# Tuning an Antibody Fv Against TsaE, Mutation by Mutation

Our target is the tRNA threonylcarbamoyladenosine biosynthesis protein TsaE, and the binder is an antibody Fv. All the structures and binding effects I describe are computed predictions; nobody has measured any of them. Residues are numbered sequentially along each chain as shown.

Target sequence: MKLHVQNLSELPGAASQILSAFADTRVFLLYGSMGAGKTTFVKAICEQLGVTDSTSSPTFSIVNQYSYPQGNVYHFDFYRIKDEQEAFDMGYEEYFYSGDYCFIEWPEKIPNLLPEDARSIHIAAIDGHMRNIEIK

Starting design, the first parent: VH: QVQLVESGGGLVQPGGSLRLSCAASGLTFSDSDMNWVRQAPGKGLEWVSVIKSDGKAKYADSVKGRFTISRHNSKNTLYLEMNSLRPEDTAVYYCARMDIDIPDAMDVWGQGTTVTVSS VL: DIQLTQSPSSLSASVGDRVTITCQASQDIKHFLNWYQQKPGKAPKLLIYDAKYLHTGVPSRFSASGSGTDFTFTISSLQPEDIATYYCQHVDYGSKFTITFGGGTKVEIK

The predicted pose of the binder on its target:
Amino acid sequence: MKLHVQNLSELPGAASQILSAFADTRVFLLYGSMGAGKTTFVKAICEQLGVTDSTSSPTFSIVNQYSYPQGNVYHFDFYRIKDEQEAFDMGYEEYFYSGDYCFIEWPEKIPNLLPEDARSIHIAAIDGHMRNIEIK
Amino acid sequence: QVQLVESGGGLVQPGGSLRLSCAASGLTFSDSDMNWVRQAPGKGLEWVSVIKSDGKAKYADSVKGRFTISRHNSKNTLYLEMNSLRPEDTAVYYCARMDIDIPDAMDVWGQGTTVTVSS
Amino acid sequence: DIQLTQSPSSLSASVGDRVTITCQASQDIKHFLNWYQQKPGKAPKLLIYDAKYLHTGVPSRFSASGSGTDFTFTISSLQPEDIATYYCQHVDYGSKFTITFGGGTKVEIK
């Protein structure tokens, strides 16, 4: 699936399309360069799921947990992880295999720990506003 | 136009209190982590505090327990409540935005407001 | 706490010169370093993030490189409007959260 987004106001529509097209998927891997819009997109997806909590980057911890009507959403940022042992120490398996939503930023930091059935979201900035989003 | 405007600086005696405000416009404030950074006269930049878009906050050791950072997302306003002020808190205070997609970098800065702590 | 030491503390160069500033971290910070410009009487401005990426609208004469403990910031051809103090900055997520700036490097035209 390929989506072209003209600006940030189109992210809710893109999030809705991804959730509808991959309704049986719970683990999403977000790939993209620094500044591509990964955290902004996760916030848009959380809003479409019905998360009412304030959402933010999980930079003070590796994971944030949010509630939505059908369960939990876990948002990971592995940018600062030292090695895969830190993911083991936090008990990553209990999140990835929980059946709840997982949105994983910087999955390339833990390549050996990623679920085989995860979907990959690739976000490329074209300019300050426009994004290409590809789901594999 | 993206803009941050600080206010509330002034002259205060040691032990006194002051509240700084930072008004944001032209940016999505709810998608921003917000900082206070100060600069004493003739000195370099010193980080004071950060508050994430969800309200979680951290403080430099030099101000912990005396300063409180807060935000009002619907008003696009950041605050710094400063108590038990000391002469060494004398500085220009800047608010600075971190975009949640460019972690750790302050990409928008206000013009600063001056706080002078002197008897 | 992680400390950032900038060198030199000041320098003077001619228009068109190549200017190089260094930032040394007290321990390995990988590539997690940002660079700022502060013109006299003005607020800081982000130039470079994550050790090497130019922020939007920053002229291509600015560049940076480095990882680990040793970082370099370069102005390939100094312009009059580049008179400023330059700061490196790092965010430490260690046992406590801190944000640290280097001491600054003042750049002047001779």

## Trial 1: heavy-chain D31K and heavy-chain D54E

Binding of the binder after heavy-chain D31K and D54E is predicted to be far worse than that of the parent, which stays. In the parent, Asp31 in CDR-H1 forms a salt bridge with the target's Lys43, and Asp54 in CDR-H2 hydrogen-bonds to target Ser56. The model finds no reliable placement for the double mutant. Lys31 would set positive charge against positive charge, a likely problem, though D54E shares the result.

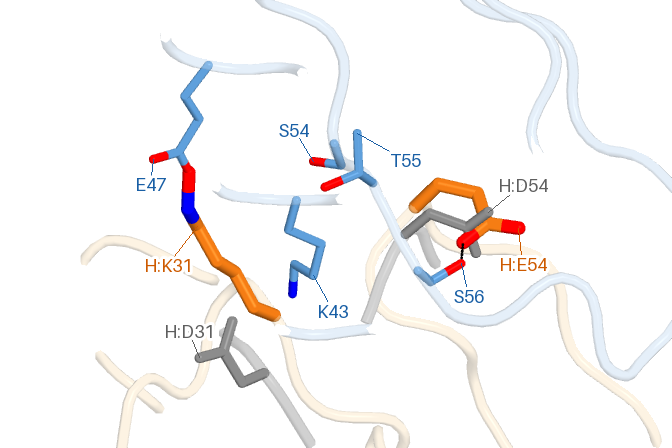
Heavy-chain D31K and D54E near target Lys43, Ser54 and Ser56, with the old side chains in gray, the new ones in orange and the target's residues in blue. Each close-up shows one of several predicted models, with close polar atoms joined by dashes; a bond that most other predictions lack is treated as absent in the text.

## Trial 2: heavy-chain I102Y and light-chain H31Y

Now we evaluate heavy-chain I102Y with light-chain H31Y, and the result is a predicted looser binder of the target than the parent, which we keep. Ile102 in CDR-H3 only grazes target Met34 and Gly35, while His31 in CDR-L1 hydrogen-bonds to target Tyr79. With no trustworthy pose for the mutant, the contacts can't tell us which change hurts. Tyr102's extra bulk is one possible cause.

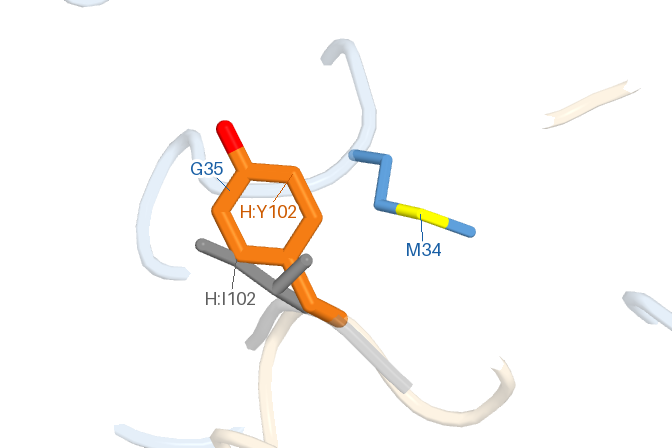
Heavy-chain I102Y beside target Met34 and Gly35.

## Trial 3: heavy-chain K56R and heavy-chain I102L

Given heavy-chain K56R and I102L, the model expects improved binding, and this pair becomes the new parent. In CDR-H2, Lys56 lies against target Phe60; Arg56 keeps that contact and adds hydrogen bonds to target Ser56 and Asn64. In CDR-H3, Leu102 settles against target Met34, which Ile102 hardly reached. More polar contact and more greasy contact could both help, but the trial doesn't separate them.

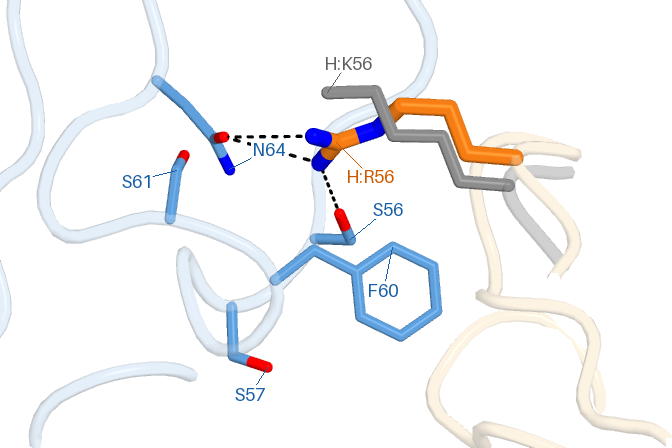
Heavy-chain K56R with target Ser56, Phe60 and Asn64.

## Trial 4: heavy-chain D104E and light-chain H90Y

Together, heavy-chain D104E and light-chain H90Y appear beneficial to predicted binding, and both carry forward. Glu104 in CDR-H3 preserves Asp104's salt bridge with target Arg80 and also reaches target Tyr79. In CDR-L3, His90 has no steady partner, whereas Tyr90 hydrogen-bonds to Arg80. The backbone of neighboring light-chain Val91 gains a hydrogen bond to Arg80 too. Fuller engagement of that arginine plausibly explains the gain, with credit shared.

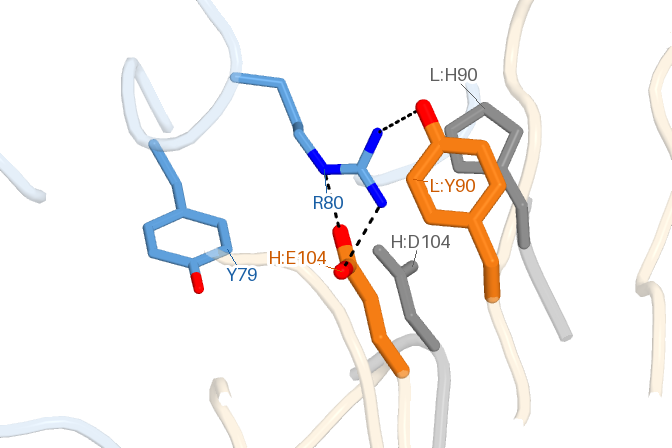
Heavy-chain D104E and light-chain H90Y around target Tyr79 and Arg80.

## Trial 5: heavy-chain K52N and heavy-chain D54N

Here heavy-chain K52N and D54N are examined, and predicted binding to the target is diminished by them. The parent stays. Both sit in CDR-H2. Lys52 hydrogen-bonds to target Ser57 and Thr59 and lies along Phe60; the shorter Asn52 keeps only the Phe60 contact. Asp54 loses its hydrogen bond to target Ser56 on becoming Asn. Heavy-chain Asp33 picks up a bond to Thr59, but the lost polar contacts probably outweigh it.

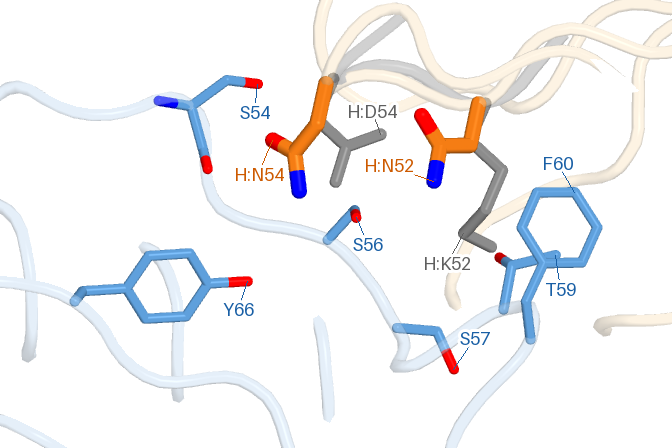
Heavy-chain K52N and D54N with target Ser56, Ser57, Thr59 and Phe60.

## Trial 6: heavy-chain D101Y and light-chain K30R

For the binder carrying heavy-chain D101Y and light-chain K30R, the predicted association with the target is strongly disfavored relative to the parent, which remains. Asp101 in CDR-H3 is densely connected: its side chain hydrogen-bonds to Thr40 and to the backbone of target Lys38, Thr39 and Thr40, and its backbone pairs with Gly35. Light-chain Lys30, in CDR-L1, has only marginal contact. The mutant yields no dependable pose. A large aromatic ring probably can't replace a small, charged side chain here.

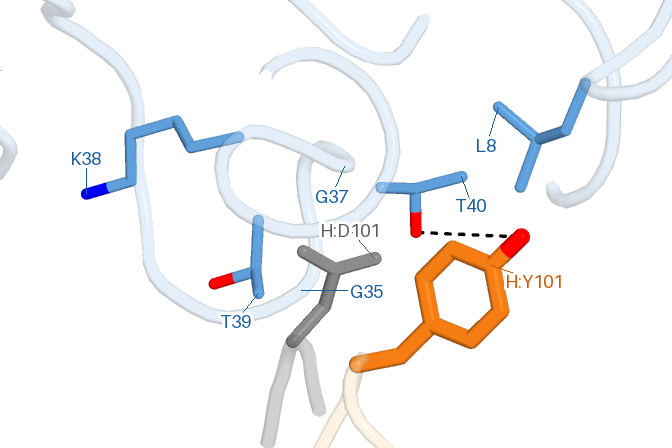
Heavy-chain D101Y facing target Gly35, Lys38, Thr39 and Thr40.

## Trial 7: heavy-chain D31N and light-chain F32Y

Binding of the binder after heavy-chain D31N and light-chain F32Y is predicted to be better than that of the parent, so both mutations stay in. Asn31 still touches target Lys43 but gives up the salt bridge. In CDR-L1, Tyr32 keeps Phe32's contacts with target Tyr79 and Arg80 and adds a hydrogen bond to the backbone of Tyr79. That new bond is the likelier source of the gain, though the pair was never split.

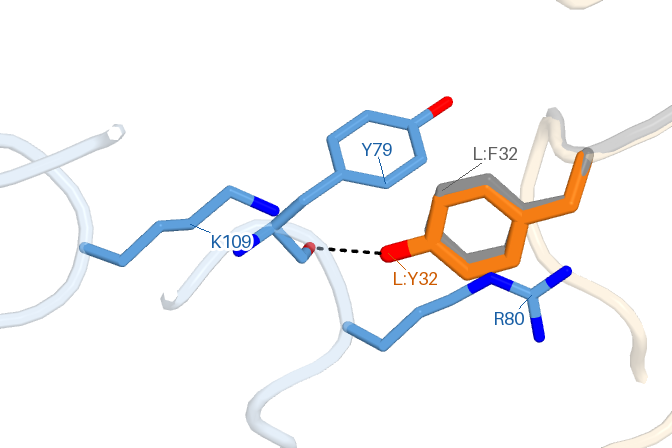
Light-chain F32Y against target Tyr79 and Arg80.

## Trial 8: heavy-chain L102I and light-chain Y90H

With heavy-chain L102I and light-chain Y90H under evaluation, the model predicts a looser binder of the target than the parent, and neither is kept. These mutations restore the starting residues at both positions. Ile102 still touches target Met34, and Gly35 as well, but His90 loses Tyr90's hydrogen bond to target Arg80. The lost bond is the more visible cost, though L102I may contribute.

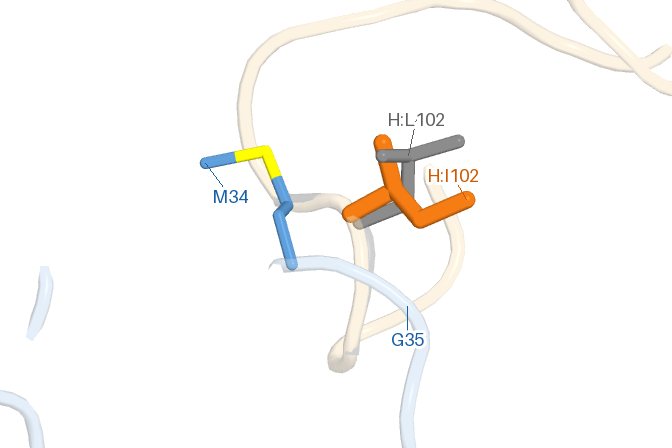
Heavy-chain L102I next to target Met34 and Gly35.

## Trial 9: heavy-chain D54E and light-chain Y32W

Given heavy-chain D54E and light-chain Y32W, the model expects diminished binding, and the parent holds. Glu54 hydrogen-bonds to target Ser56 and still touches Ser54. Trp32 remains against target Tyr79 and Arg80 but loses Tyr32's hydrogen bond to the Tyr79 backbone. A bigger aromatic surface apparently doesn't make up for that, if position 32 is indeed what drives the result.

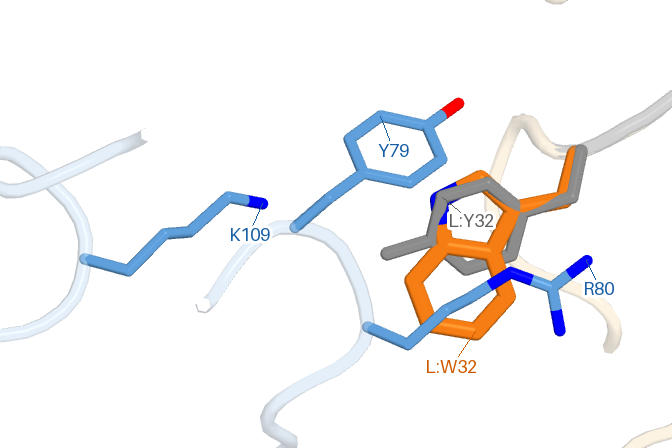
Light-chain Y32W beside target Tyr79 and Arg80.

## Trial 10: heavy-chain D54N and heavy-chain D101T

The combination of heavy-chain D54N and D101T appears strongly detrimental to predicted binding, so the parent is unchanged. Asp54 lies against target Ser54 and Ser56, while Asp101 holds its network around Gly35 and Lys38 to Thr40. No confident arrangement emerges for the mutant. Thr101 is small and polar but uncharged, which suggests that size alone doesn't satisfy this site.

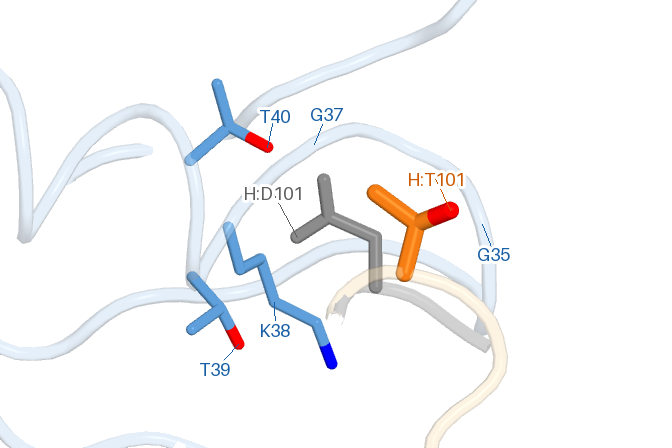
Heavy-chain D101T near target Gly35, Lys38, Thr39 and Thr40.

## Trial 11: heavy-chain D33W and heavy-chain S53E

Here we examine heavy-chain D33W and S53E, and predicted binding is diminished by the pair; the parent stays. Trp33 in CDR-H1 gains broad contact with target Ser57, Thr59 and Phe60. In CDR-H2, Glu53 trades Ser53's hydrogen bond to the Thr55 backbone for one to the Ser57 backbone. Meanwhile, heavy-chain Ser30 and Asn31 lose Lys43, and Val50 loses Phe60. The added bulk may be displacing useful neighbors.

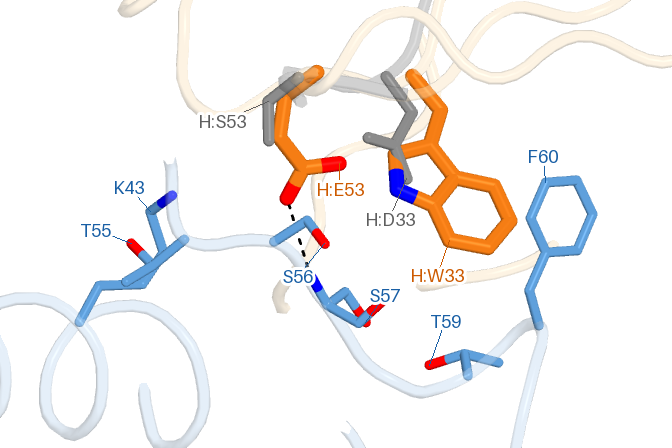
Heavy-chain D33W and S53E with target Thr55, Ser57, Thr59 and Phe60.

## Trial 12: heavy-chain K52E and heavy-chain D101H

For the binder carrying heavy-chain K52E and D101H, the predicted association with the target is heavily disfavored relative to the parent, which we keep. Lys52 supplies hydrogen bonds to target Ser57 and Thr59; Asp101 supplies those to Lys38, Thr39 and Thr40. Again the model offers no reliable pose. One mutation reverses a charge and the other removes one, so either could disrupt the interface.

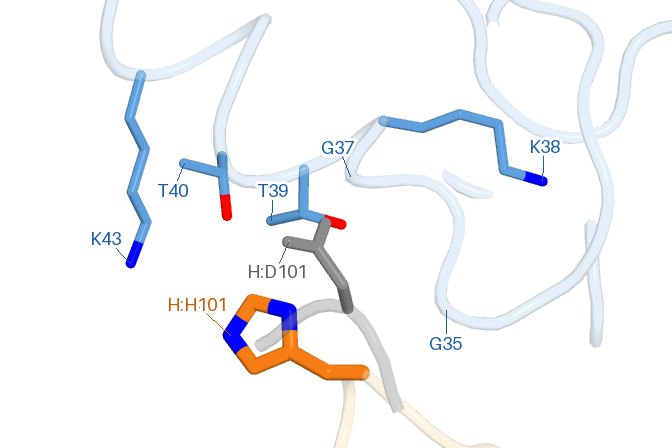
Heavy-chain D101H facing target Lys38, Thr39 and Thr40.

## Trial 13: light-chain H31Y and light-chain Y93R

Binding of the binder after light-chain H31Y and Y93R is predicted to be about on par with that of the parent, which is retained. Tyr31 has no steady contact. In CDR-L3, Arg93 loses Tyr93's contact with target Phe60 and its hydrogen bond to the Thr59 backbone. It gains a salt bridge with target Asp77 but sits near the like-charged Arg80. Those gains and losses may roughly cancel.

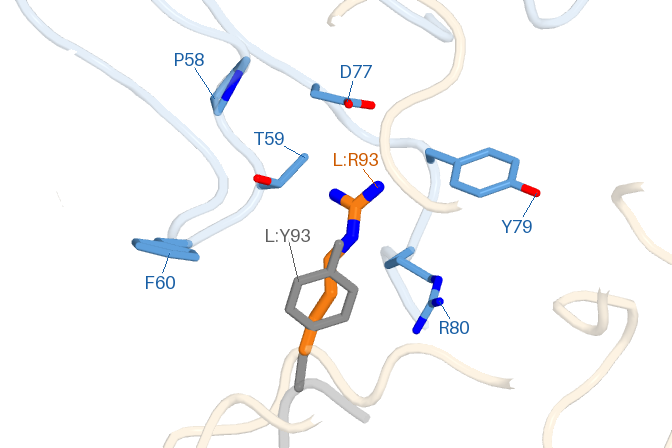
Light-chain Y93R among target Thr59, Phe60, Asp77 and Arg80.

## Trial 14: heavy-chain D33G and light-chain Y93H

Evaluating heavy-chain D33G with light-chain Y93H gives a far looser predicted binder of the target than the parent, and the parent stands. Gly33 has no steady contact. His93 keeps the hydrogen bond to the Thr59 backbone but loses Phe60. Elsewhere, heavy-chain Lys52 drops hydrogen bonds to target Ser57 and Thr59. That wider loss may matter more than either substitution's own contacts.

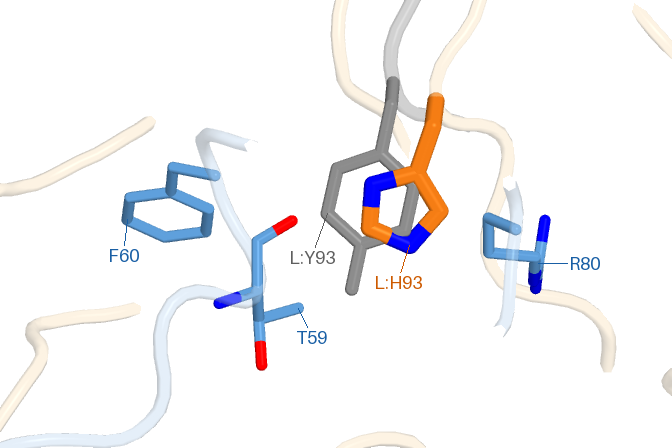
Light-chain Y93H with target Thr59, Phe60 and Arg80.

## Trial 15: heavy-chain D101Y and light-chain Y90V

Given heavy-chain D101Y and light-chain Y90V, the model expects severely diminished binding, and the parent is kept. Tyr101 returns with a different partner, and again there is no dependable pose. Val90 can't form a side-chain hydrogen bond like Tyr90's to target Arg80. Losing the Asp101 network is probably the larger problem, but the two effects aren't isolated.

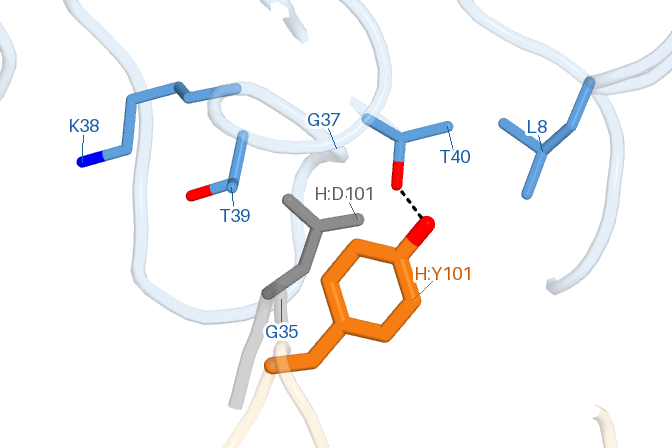
Heavy-chain D101Y beside target Gly35, Gly37, Thr39 and Thr40.

## Trial 16: heavy-chain I100Y and light-chain Y93N

Heavy-chain I100Y and light-chain Y93N together appear strongly detrimental to predicted binding, and the parent is unchanged. Tyr100 in CDR-H3 keeps its backbone hydrogen bond to target Thr39 and gains contacts with Ser56 and Ser57, but leaves Lys43. Asn93 retains the hydrogen bond to the Thr59 backbone while losing contact with Phe60 and Arg80. The missing aromatic surface at position 93 is a plausible cause.

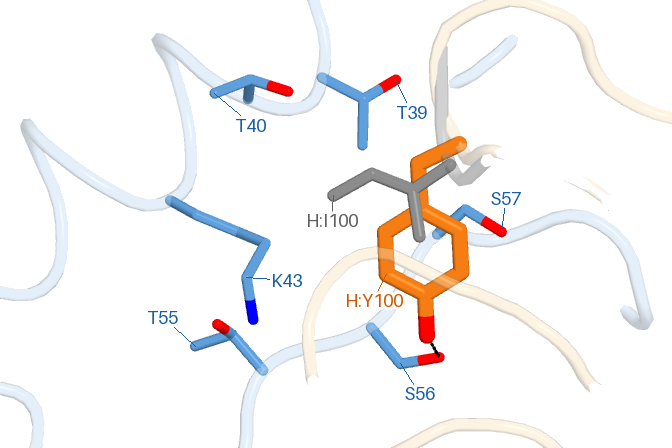
Heavy-chain I100Y near target Thr39, Lys43, Ser56 and Ser57.

## The design we end with

The overall best is the parent from Trial 7, carrying heavy-chain D31N, K56R, I102L and D104E with light-chain F32Y and H90Y. It is predicted to bind far better than the starting design, and its modelled interface is moderately confident.

Final design: VH: QVQLVESGGGLVQPGGSLRLSCAASGLTFSNSDMNWVRQAPGKGLEWVSVIKSDGRAKYADSVKGRFTISRHNSKNTLYLEMNSLRPEDTAVYYCARMDIDLPEAMDVWGQGTTVTVSS VL: DIQLTQSPSSLSASVGDRVTITCQASQDIKHYLNWYQQKPGKAPKLLIYDAKYLHTGVPSRFSASGSGTDFTFTISSLQPEDIATYYCQYVDYGSKFTITFGGGTKVEIK

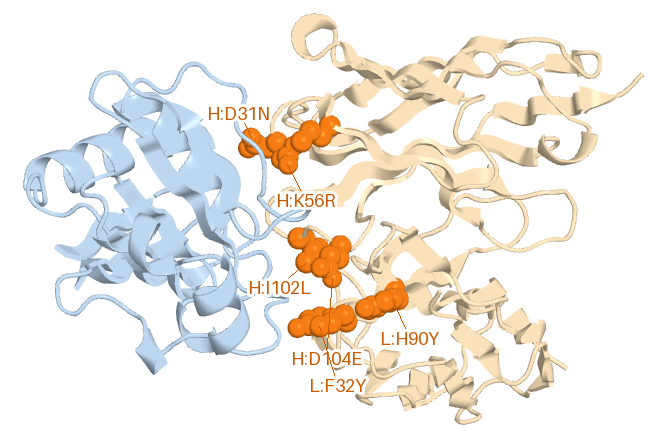
The whole final complex, with the target in pale blue, the binder in pale orange and the side chains that differ from the start as orange spheres.

## What this target wants from a binder

The predictions favor keeping heavy-chain Asp101, small and negatively charged, against the target's Gly35 and Lys38 to Thr40 stretch. Tyr, Thr and His there all coincide with large losses, although always alongside another mutation.

Around target Ser54 to Phe60, they favor a long, positively charged Lys at heavy-chain 52 and Asp at 54; every replacement tried sits in a losing pair. Arg at heavy-chain 56 belongs to a winning pair, but its extra hydrogen bonds are absent from the final model, leaving the Phe60 contact.

Target Tyr79 and Arg80 seem to suit Glu at heavy-chain 104 and Tyr at light-chain 32 and 90, which combine contact surface with polar or charged groups. Tyr at light-chain 93 also looks useful, since His and Asn fall in poor pairs, yet Arg is tolerated, perhaps through Asp77. Near target Met34, Leu at heavy-chain 102 is a reasonable greasy choice.

Near target Lys43, the predictions accept Asn at heavy-chain 31 and warn against Lys. More broadly, they advise against reversing charges or adding bulk where it unsettles neighboring contacts. Because mutations came in pairs, these remain leanings to test one at a time.